Student: How can an antibody cover a patch of greasy side chains and glycines without stranding the charges around it? That is the problem posed by this PqqD family protein from Coriobacteriales.

Target sequence: MSTSTIHTMNSPAPRREVPMKIAKGFVRRAVGDSYMVVPVGMRTQDIPGVIALSETGDFIWRKLENGATEEELVDALLVEYDVDRQRAEAGVRGFVAELADKGWLED

Starting antibody Fv: VH: EVQLQESGTELVKPGASVKISCKASGYTFTDYEMHWVKQRPEQGLEWIGYIFLGNGEVKYNEKFKVKATLTADQSSSTAYMQLNSLTSEDSAVYFCKRQQIFIPTFDYWGQGTTLTVSS VL: DIELTQSPSSLSASLGGKVTITCKASQDIDDGLGWYQHKPGKGPRLLIHYTEYLEPGIPSRFRGSGSGRDYSFSISNLEGGDIATYYCLQDYGGSTFGGGTKLEIK

Modelled complex:
Amino acid sequence: MSTSTIHTMNSPAPRREVPMKIAKGFVRRAVGDSYMVVPVGMRTQDIPGVIALSETGDFIWRKLENGATEEELVDALLVEYDVDRQRAEAGVRGFVAELADKGWLED
Amino acid sequence: EVQLQESGTELVKPGASVKISCKASGYTFTDYEMHWVKQRPEQGLEWIGYIFLGNGEVKYNEKFKVKATLTADQSSSTAYMQLNSLTSEDSAVYFCKRQQIFIPTFDYWGQGTTLTVSS
Amino acid sequence: DIELTQSPSSLSASLGGKVTITCKASQDIDDGLGWYQHKPGKGPRLLIHYTEYLEPGIPSRFRGSGSGRDYSFSISNLEGGDIATYYCLQDYGGSTFGGGTKLEIK
């Protein structure tokens, strides 16, 4: 492919090697103009409410439903939205850290 | 464990300035927004603004854009709010609040700083 | 600016009872209203967002409802740990808190 050399020249930005995926027990709901994640099944015993997400938070959650690395999440945000890279990187790191701490990621 | 430790009680004169601090620990300081909130009994809680150290963004409630200046020091993981031209209307409890960028309801609050402005 | 009028300013109730607090906005805020609990010496804690949705870890005896300009918050089966001041917050336009309601339990 004549453009393959362009596609192989990546940014020097850090890469994340391990894909992350949302653990089972959540469904997404749109409620009015808001983005929500609802615990279901056994999770309702420990999480009786919903999780409010920003628009970009919902976008990232959807990517994590299928599995993604941190770098893939940042890159997806930068392609889809006109957002600052530093804010996207910080947002993704913090989001993933919160989910990991709460046991909401597989593994 | 996430902790936000605010400066203690401040007693200041009208017309002066004060700079209150919020020292963060237990998380990566530059990955979150730091918000400030004013509490007065008759006014309830009022949002002042936030700072995001990762990209230098500061945003203010219009009511406070002249009154307050938000800064931070990454090396000490400390956020600051300076309040200028103090009057009795500025006497209040001031909270810092860490907020996650994508999950705004994942927040943590400091214990509050009581500011008293009196002659 | 959007003002929130919270009532009552104080309440006294019995253990096991129920209380209801109201919050009226100066304009339609499209359900963009939350409820905070504040105990002296501690930071405020978000209980409910977007009118009716409980935050993770908040018991279902806390409930929110409303629409447009008129919102309510209730606590059922009151416990001693519920002694606090409660605030509504709107985030539809800027951020505005209500005046607060002090709850005492006998």

Tutor: Every structure and effect here is computed, with outcomes resting on how a predictive model rates the interface. Numbering is sequential along each chain. H: and L: mark the antibody's heavy and light chains, and target residues have no prefix. Each trial is compared with the parent, the best design so far.

Student: What does H:F52L + H:I103R do?

Tutor: It underperforms badly in silico, leaving no reliable pose. In the parent, H:F52 in CDR-H2 rests against R87 and A90, while H:I103 in CDR-H3 meets I51, L53 and F95. Burying arginine among those hydrophobic residues is probably costly, though losing the ring could matter too.

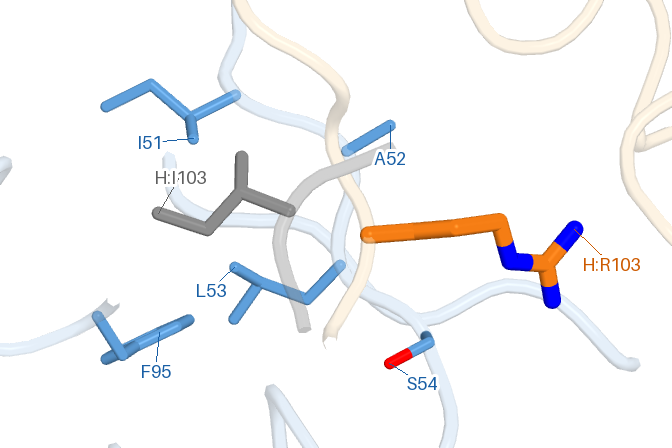
H:I103R beside I51, L53 and F95, with the old side chain gray, the new one orange and target residues blue. Only one of the repeated predictions is pictured each time, with dashes for its possible hydrogen bonds; only those that persist from model to model count as bonds in the text.

Student: And H:Y32I + H:Q100K + H:F102V?

Tutor: This also underperforms by a wide margin, with no trustworthy placement. The parent's H:Y32 hydrogen-bonds to E98, and H:Q100 to the G91 backbone. H:F102 sits in a pocket lined by T56, G57, I60, L77, G91, V92 and F95. Valine may leave it underfilled, but all three interactions are disturbed together.

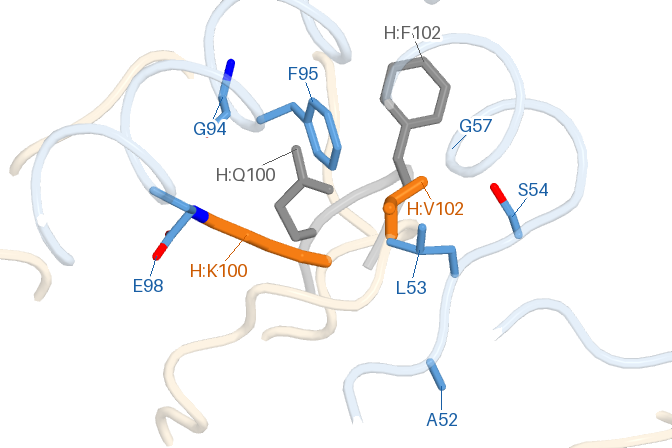
H:F102V and H:Q100K near G57, F95 and E98, with the variant laid onto the parent's pose.

Student: What about H:F102M + H:F106Y + L:Y53L?

Tutor: It underperforms in silico. Methionine reaches most of the pocket but misses V92, H:Y106 loses W104, and H:Q100 leaves F95. L:L53 adds contact with M36, which apparently cannot offset the looser fit around CDR-H3.

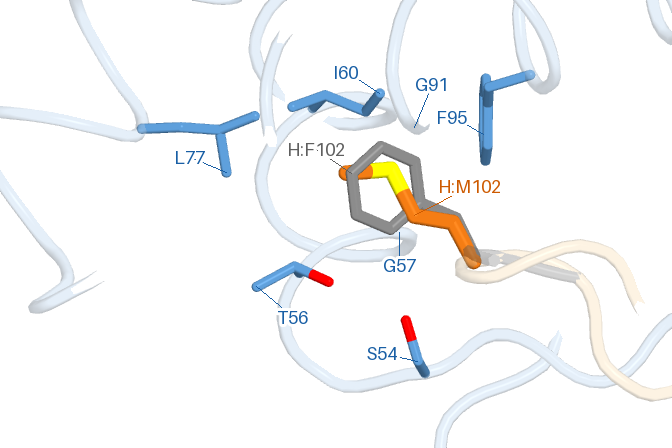
H:F102M among I60, L77 and F95.

Student: How does H:F102P + H:I103R + L:Y53M fare?

Tutor: It heavily underperforms the parent, and its position is uncertain. H:F102 pairs its backbone with that of S54. Proline lacks both the amide hydrogen and the reach of phenylalanine, and the arginine again brings charge to a hydrophobic spot. Either could explain the result.

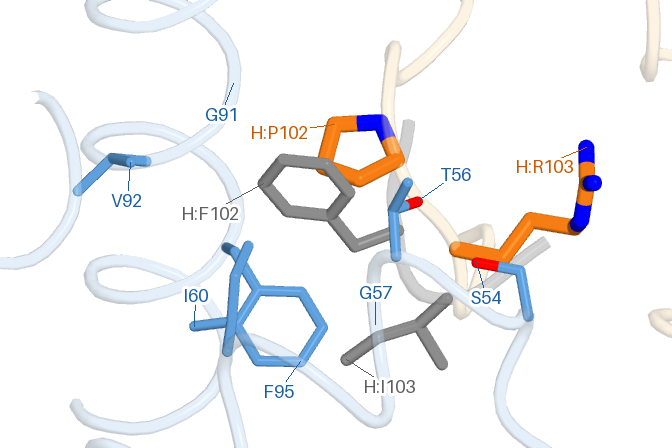
H:F102P and H:I103R near S54, I60 and F95.

Student: What happens with H:D31Y + H:I103L?

Tutor: The pair outperforms in silico and becomes the parent. In CDR-H1, tyrosine gives up the salt bridge to R93 but covers A90, R93 and G94. Glycine leaves the helix surface open, which plausibly suits a flat ring. H:L103 keeps F95 and trades I51 and L53 for E98. Neither mutation can take the credit alone.

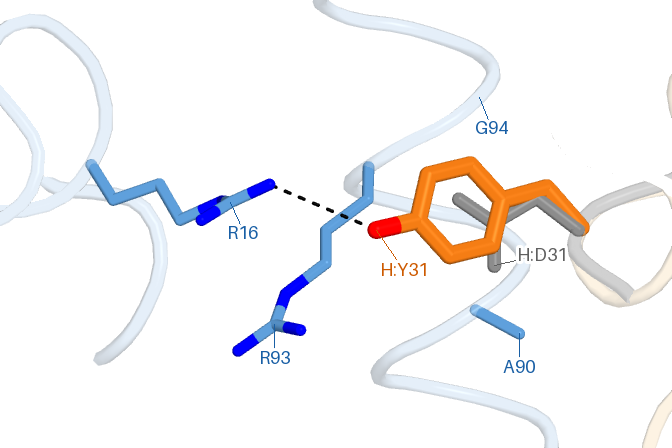
H:D31Y beside A90, R93 and G94.

Student: And H:F102W + H:F106E?

Tutor: That underperforms severely. Tryptophan keeps the same pocket contacts, so suspicion falls on H:E106. It forms a salt bridge with K102, but abandons I51 and W104 and sits near the negative E98. The H:R98 salt bridge to E98 and the H:Q100 bond to G91 also vanish, although the larger ring might contribute to that.

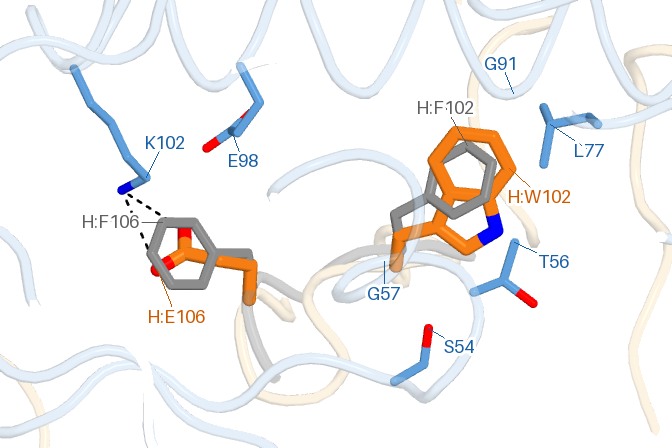
H:F102W and H:F106E with L77, G91, E98 and K102.

Student: What comes of H:F106G + L:Y50R?

Tutor: In silico it underperforms by far. Glycine removes the side chain that covered I51, K102 and W104. In CDR-L2, L:Y50 lay against V31 and S34 and hydrogen-bonded to the V31 backbone, whereas arginine only grazes D33. Two separate footholds seem to go at once.

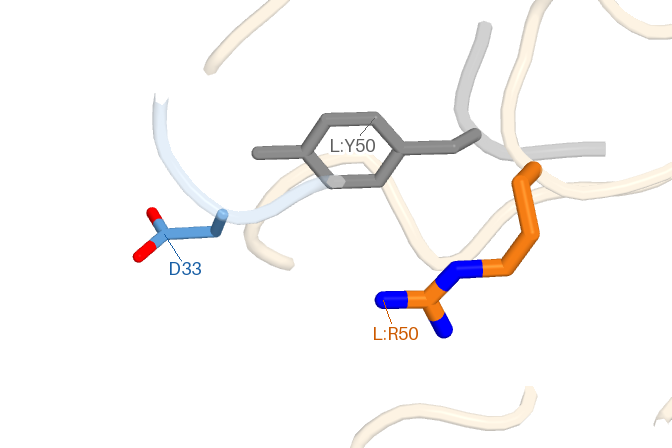
L:Y50R near D33, with the parent laid onto the new pose.

Student: How about H:T30D + H:Q100R + L:Y50L?

Tutor: It greatly underperforms, with no dependable pose. H:T30 only brushed A90, so the others are likelier causes. Arginine may be too long for the place glutamine occupies against G91, G94 and F95, and leucine has no hydroxyl to offer the V31 backbone.

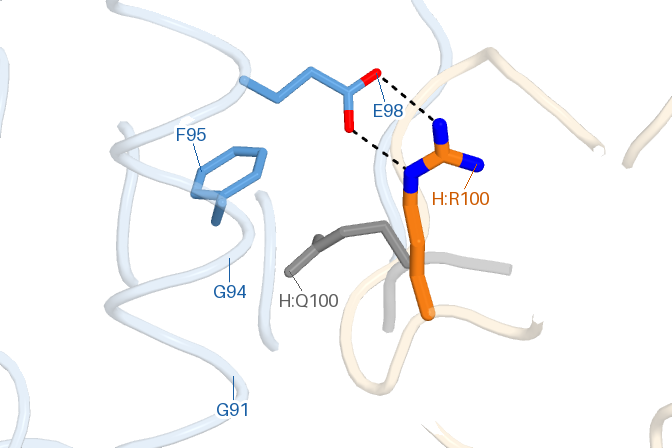
H:Q100R near G91, G94, F95 and E98.

Student: What does H:G54A + H:F106I + L:P56F give?

Tutor: It outperforms the parent in silico, and all three are carried forward. L:P56 touched I47, while phenylalanine reaches W104 and pairs its backbone with V50, helped presumably by an amide hydrogen that proline lacks. H:I106 keeps K102 and W104, and H:A54 loses a backbone bond to Q86. The individual shares are unresolved.

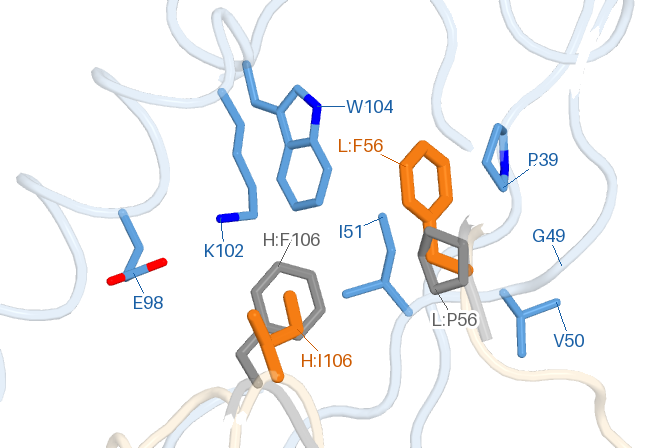
L:P56F and H:F106I around V50, K102 and W104.

Student: And H:Y32F + H:T105N + L:G32H?

Tutor: This set outperforms as well and is the new parent. H:F32 stays against G94 and E98 without tyrosine's hydrogen bonds, and H:N105 meets A52 as threonine did. In CDR-L1, histidine supplies a hydrogen bond to D33 where glycine had no lasting contact. That is a plausible source of the gain, though it is not isolated.

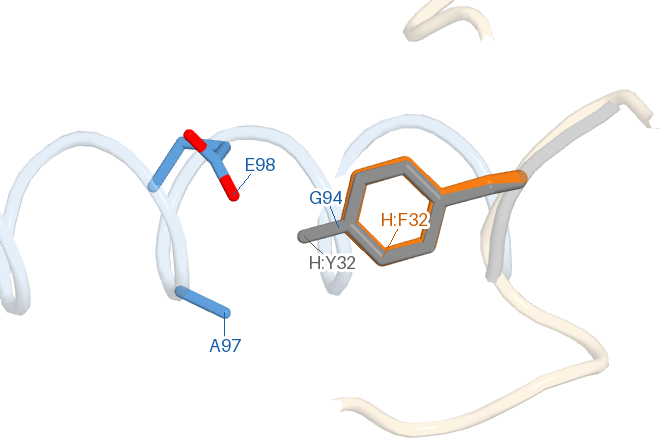
H:Y32F beside G94 and E98.

Student: What about H:Y31R + H:F102H + L:F56Y?

Tutor: It underperforms drastically in silico, and the complex cannot be placed reliably. Histidine puts polar nitrogens where phenylalanine filled a largely hydrophobic pocket, and H:R31 would face the positive R93. Both are likely penalties, obscuring any effect of the added hydroxyl near W104.

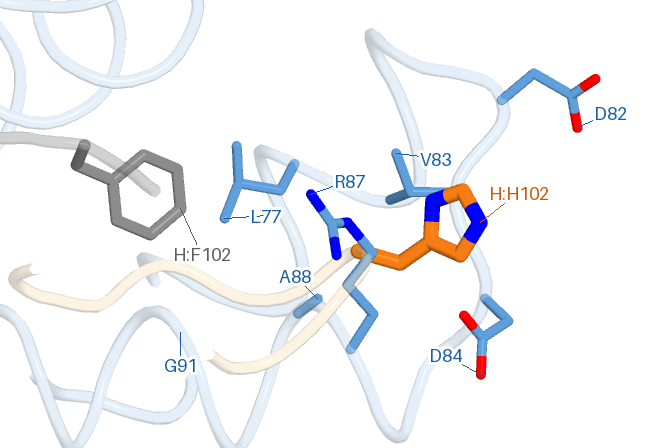
H:F102H near L77, R87 and G91, with the variant laid onto the parent's pose.

Student: How does H:N55D + H:E57Y + L:F56P do?

Tutor: It roughly matches the parent, which stays. H:Y57 loses the salt bridge to R87 and H:D55 takes one up, perhaps compensating, although it swaps a hydrogen bond to D84 for a like-charge encounter. L:P56 loses K102, W104 and the backbone bond to V50, yet still touches I47 and V50.

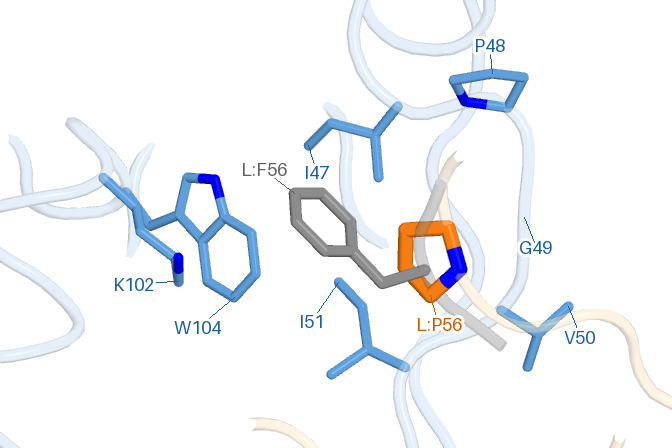
L:F56P near I47, V50 and W104.

Student: And H:I101L + H:L103A + H:P104N?

Tutor: This CDR-H3 variant underperforms in silico. H:L101 loses R87 and G91, H:A103 loses F95, and H:Q100 shifts its hydrogen bond from G91 to E98. New bonds appear, including one between the H:N104 and A52 backbones, but they seem a poor exchange for close contact with the helix.

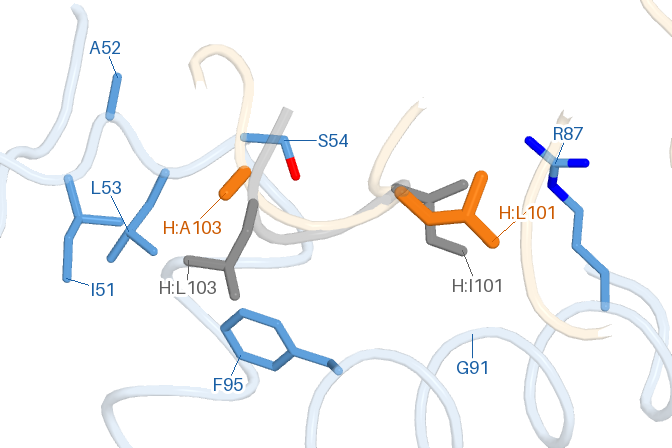
H:I101L and H:L103A near R87, G91 and F95.

Student: What happens with H:F52D + H:F102T?

Tutor: The pair underperforms enormously, with no credible pose. Aspartate might seem to suit R87, but it removes the ring covering R87 and A90. Threonine is small and polar for the pocket, which may be damaging enough by itself.

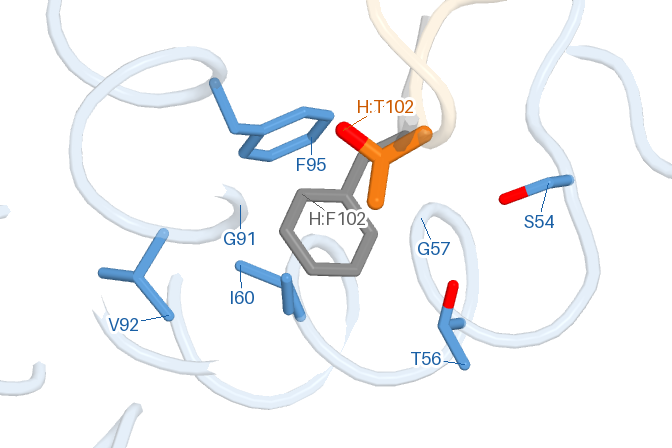
H:F102T near G57, I60, V92 and F95.

Student: What about H:L53P + H:N55D + L:F56P?

Tutor: It performs about level with the parent in silico and is not kept. H:53 has no stable target contact with either residue. H:D55 touches Q86 but loses its bond to D84, and proline again gives up K102 and W104. The contacts don't explain why this costs so little, but both reversions suggest that L:F56 is dispensable.

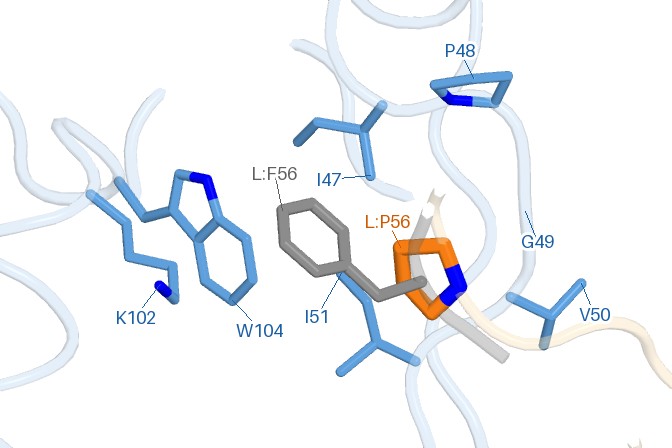
L:F56P near I47, V50, K102 and W104.

Student: Which design comes out best overall?

Tutor: The one from trial 10, which far outperforms the start in silico and has a confidently predicted interface. It carries H:D31Y + H:Y32F + H:G54A + H:I103L + H:T105N + H:F106I + L:G32H + L:P56F.

Final sequences: VH: EVQLQESGTELVKPGASVKISCKASGYTFTYFEMHWVKQRPEQGLEWIGYIFLANGEVKYNEKFKVKATLTADQSSSTAYMQLNSLTSEDSAVYFCKRQQIFLPNIDYWGQGTTLTVSS VL: DIELTQSPSSLSASLGGKVTITCKASQDIDDHLGWYQHKPGKGPRLLIHYTEYLEFGIPSRFRGSGSGRDYSFSISNLEGGDIATYYCLQDYGGSTFGGGTKLEIK

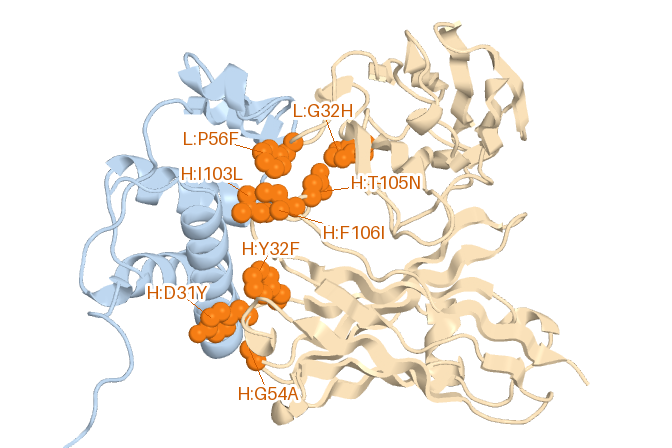
The final complex, with the target pale blue, the antibody pale orange and side chains that differ from the start as orange spheres.

Student: So what does this target want from a binder?

Tutor: The predictions favor a hydrophobic CDR-H3, centered on H:F102 in the pocket by I60, L77 and F95, with its backbone paired to S54. Every replacement there underperforms, though always alongside other mutations. Around it they favor glutamine at H:100 for G91, aliphatic side chains at H:101 and H:103, and a hydrophobic one at H:106 for W104.

Further out, they favor rings at H:31, H:32 and H:52 along the helix, and tyrosine at L:50 for V31. Polar partners belong at the rim: H:E33 and H:E57 for R87, H:R98 for E98, and perhaps L:H32 for D33. H:55 and L:56 look more forgiving. The predictions argue against small or polar residues at H:102, charges at H:100, H:103 or H:106, and giving up hydrophobic contact in CDR-H3 for extra hydrogen bonds.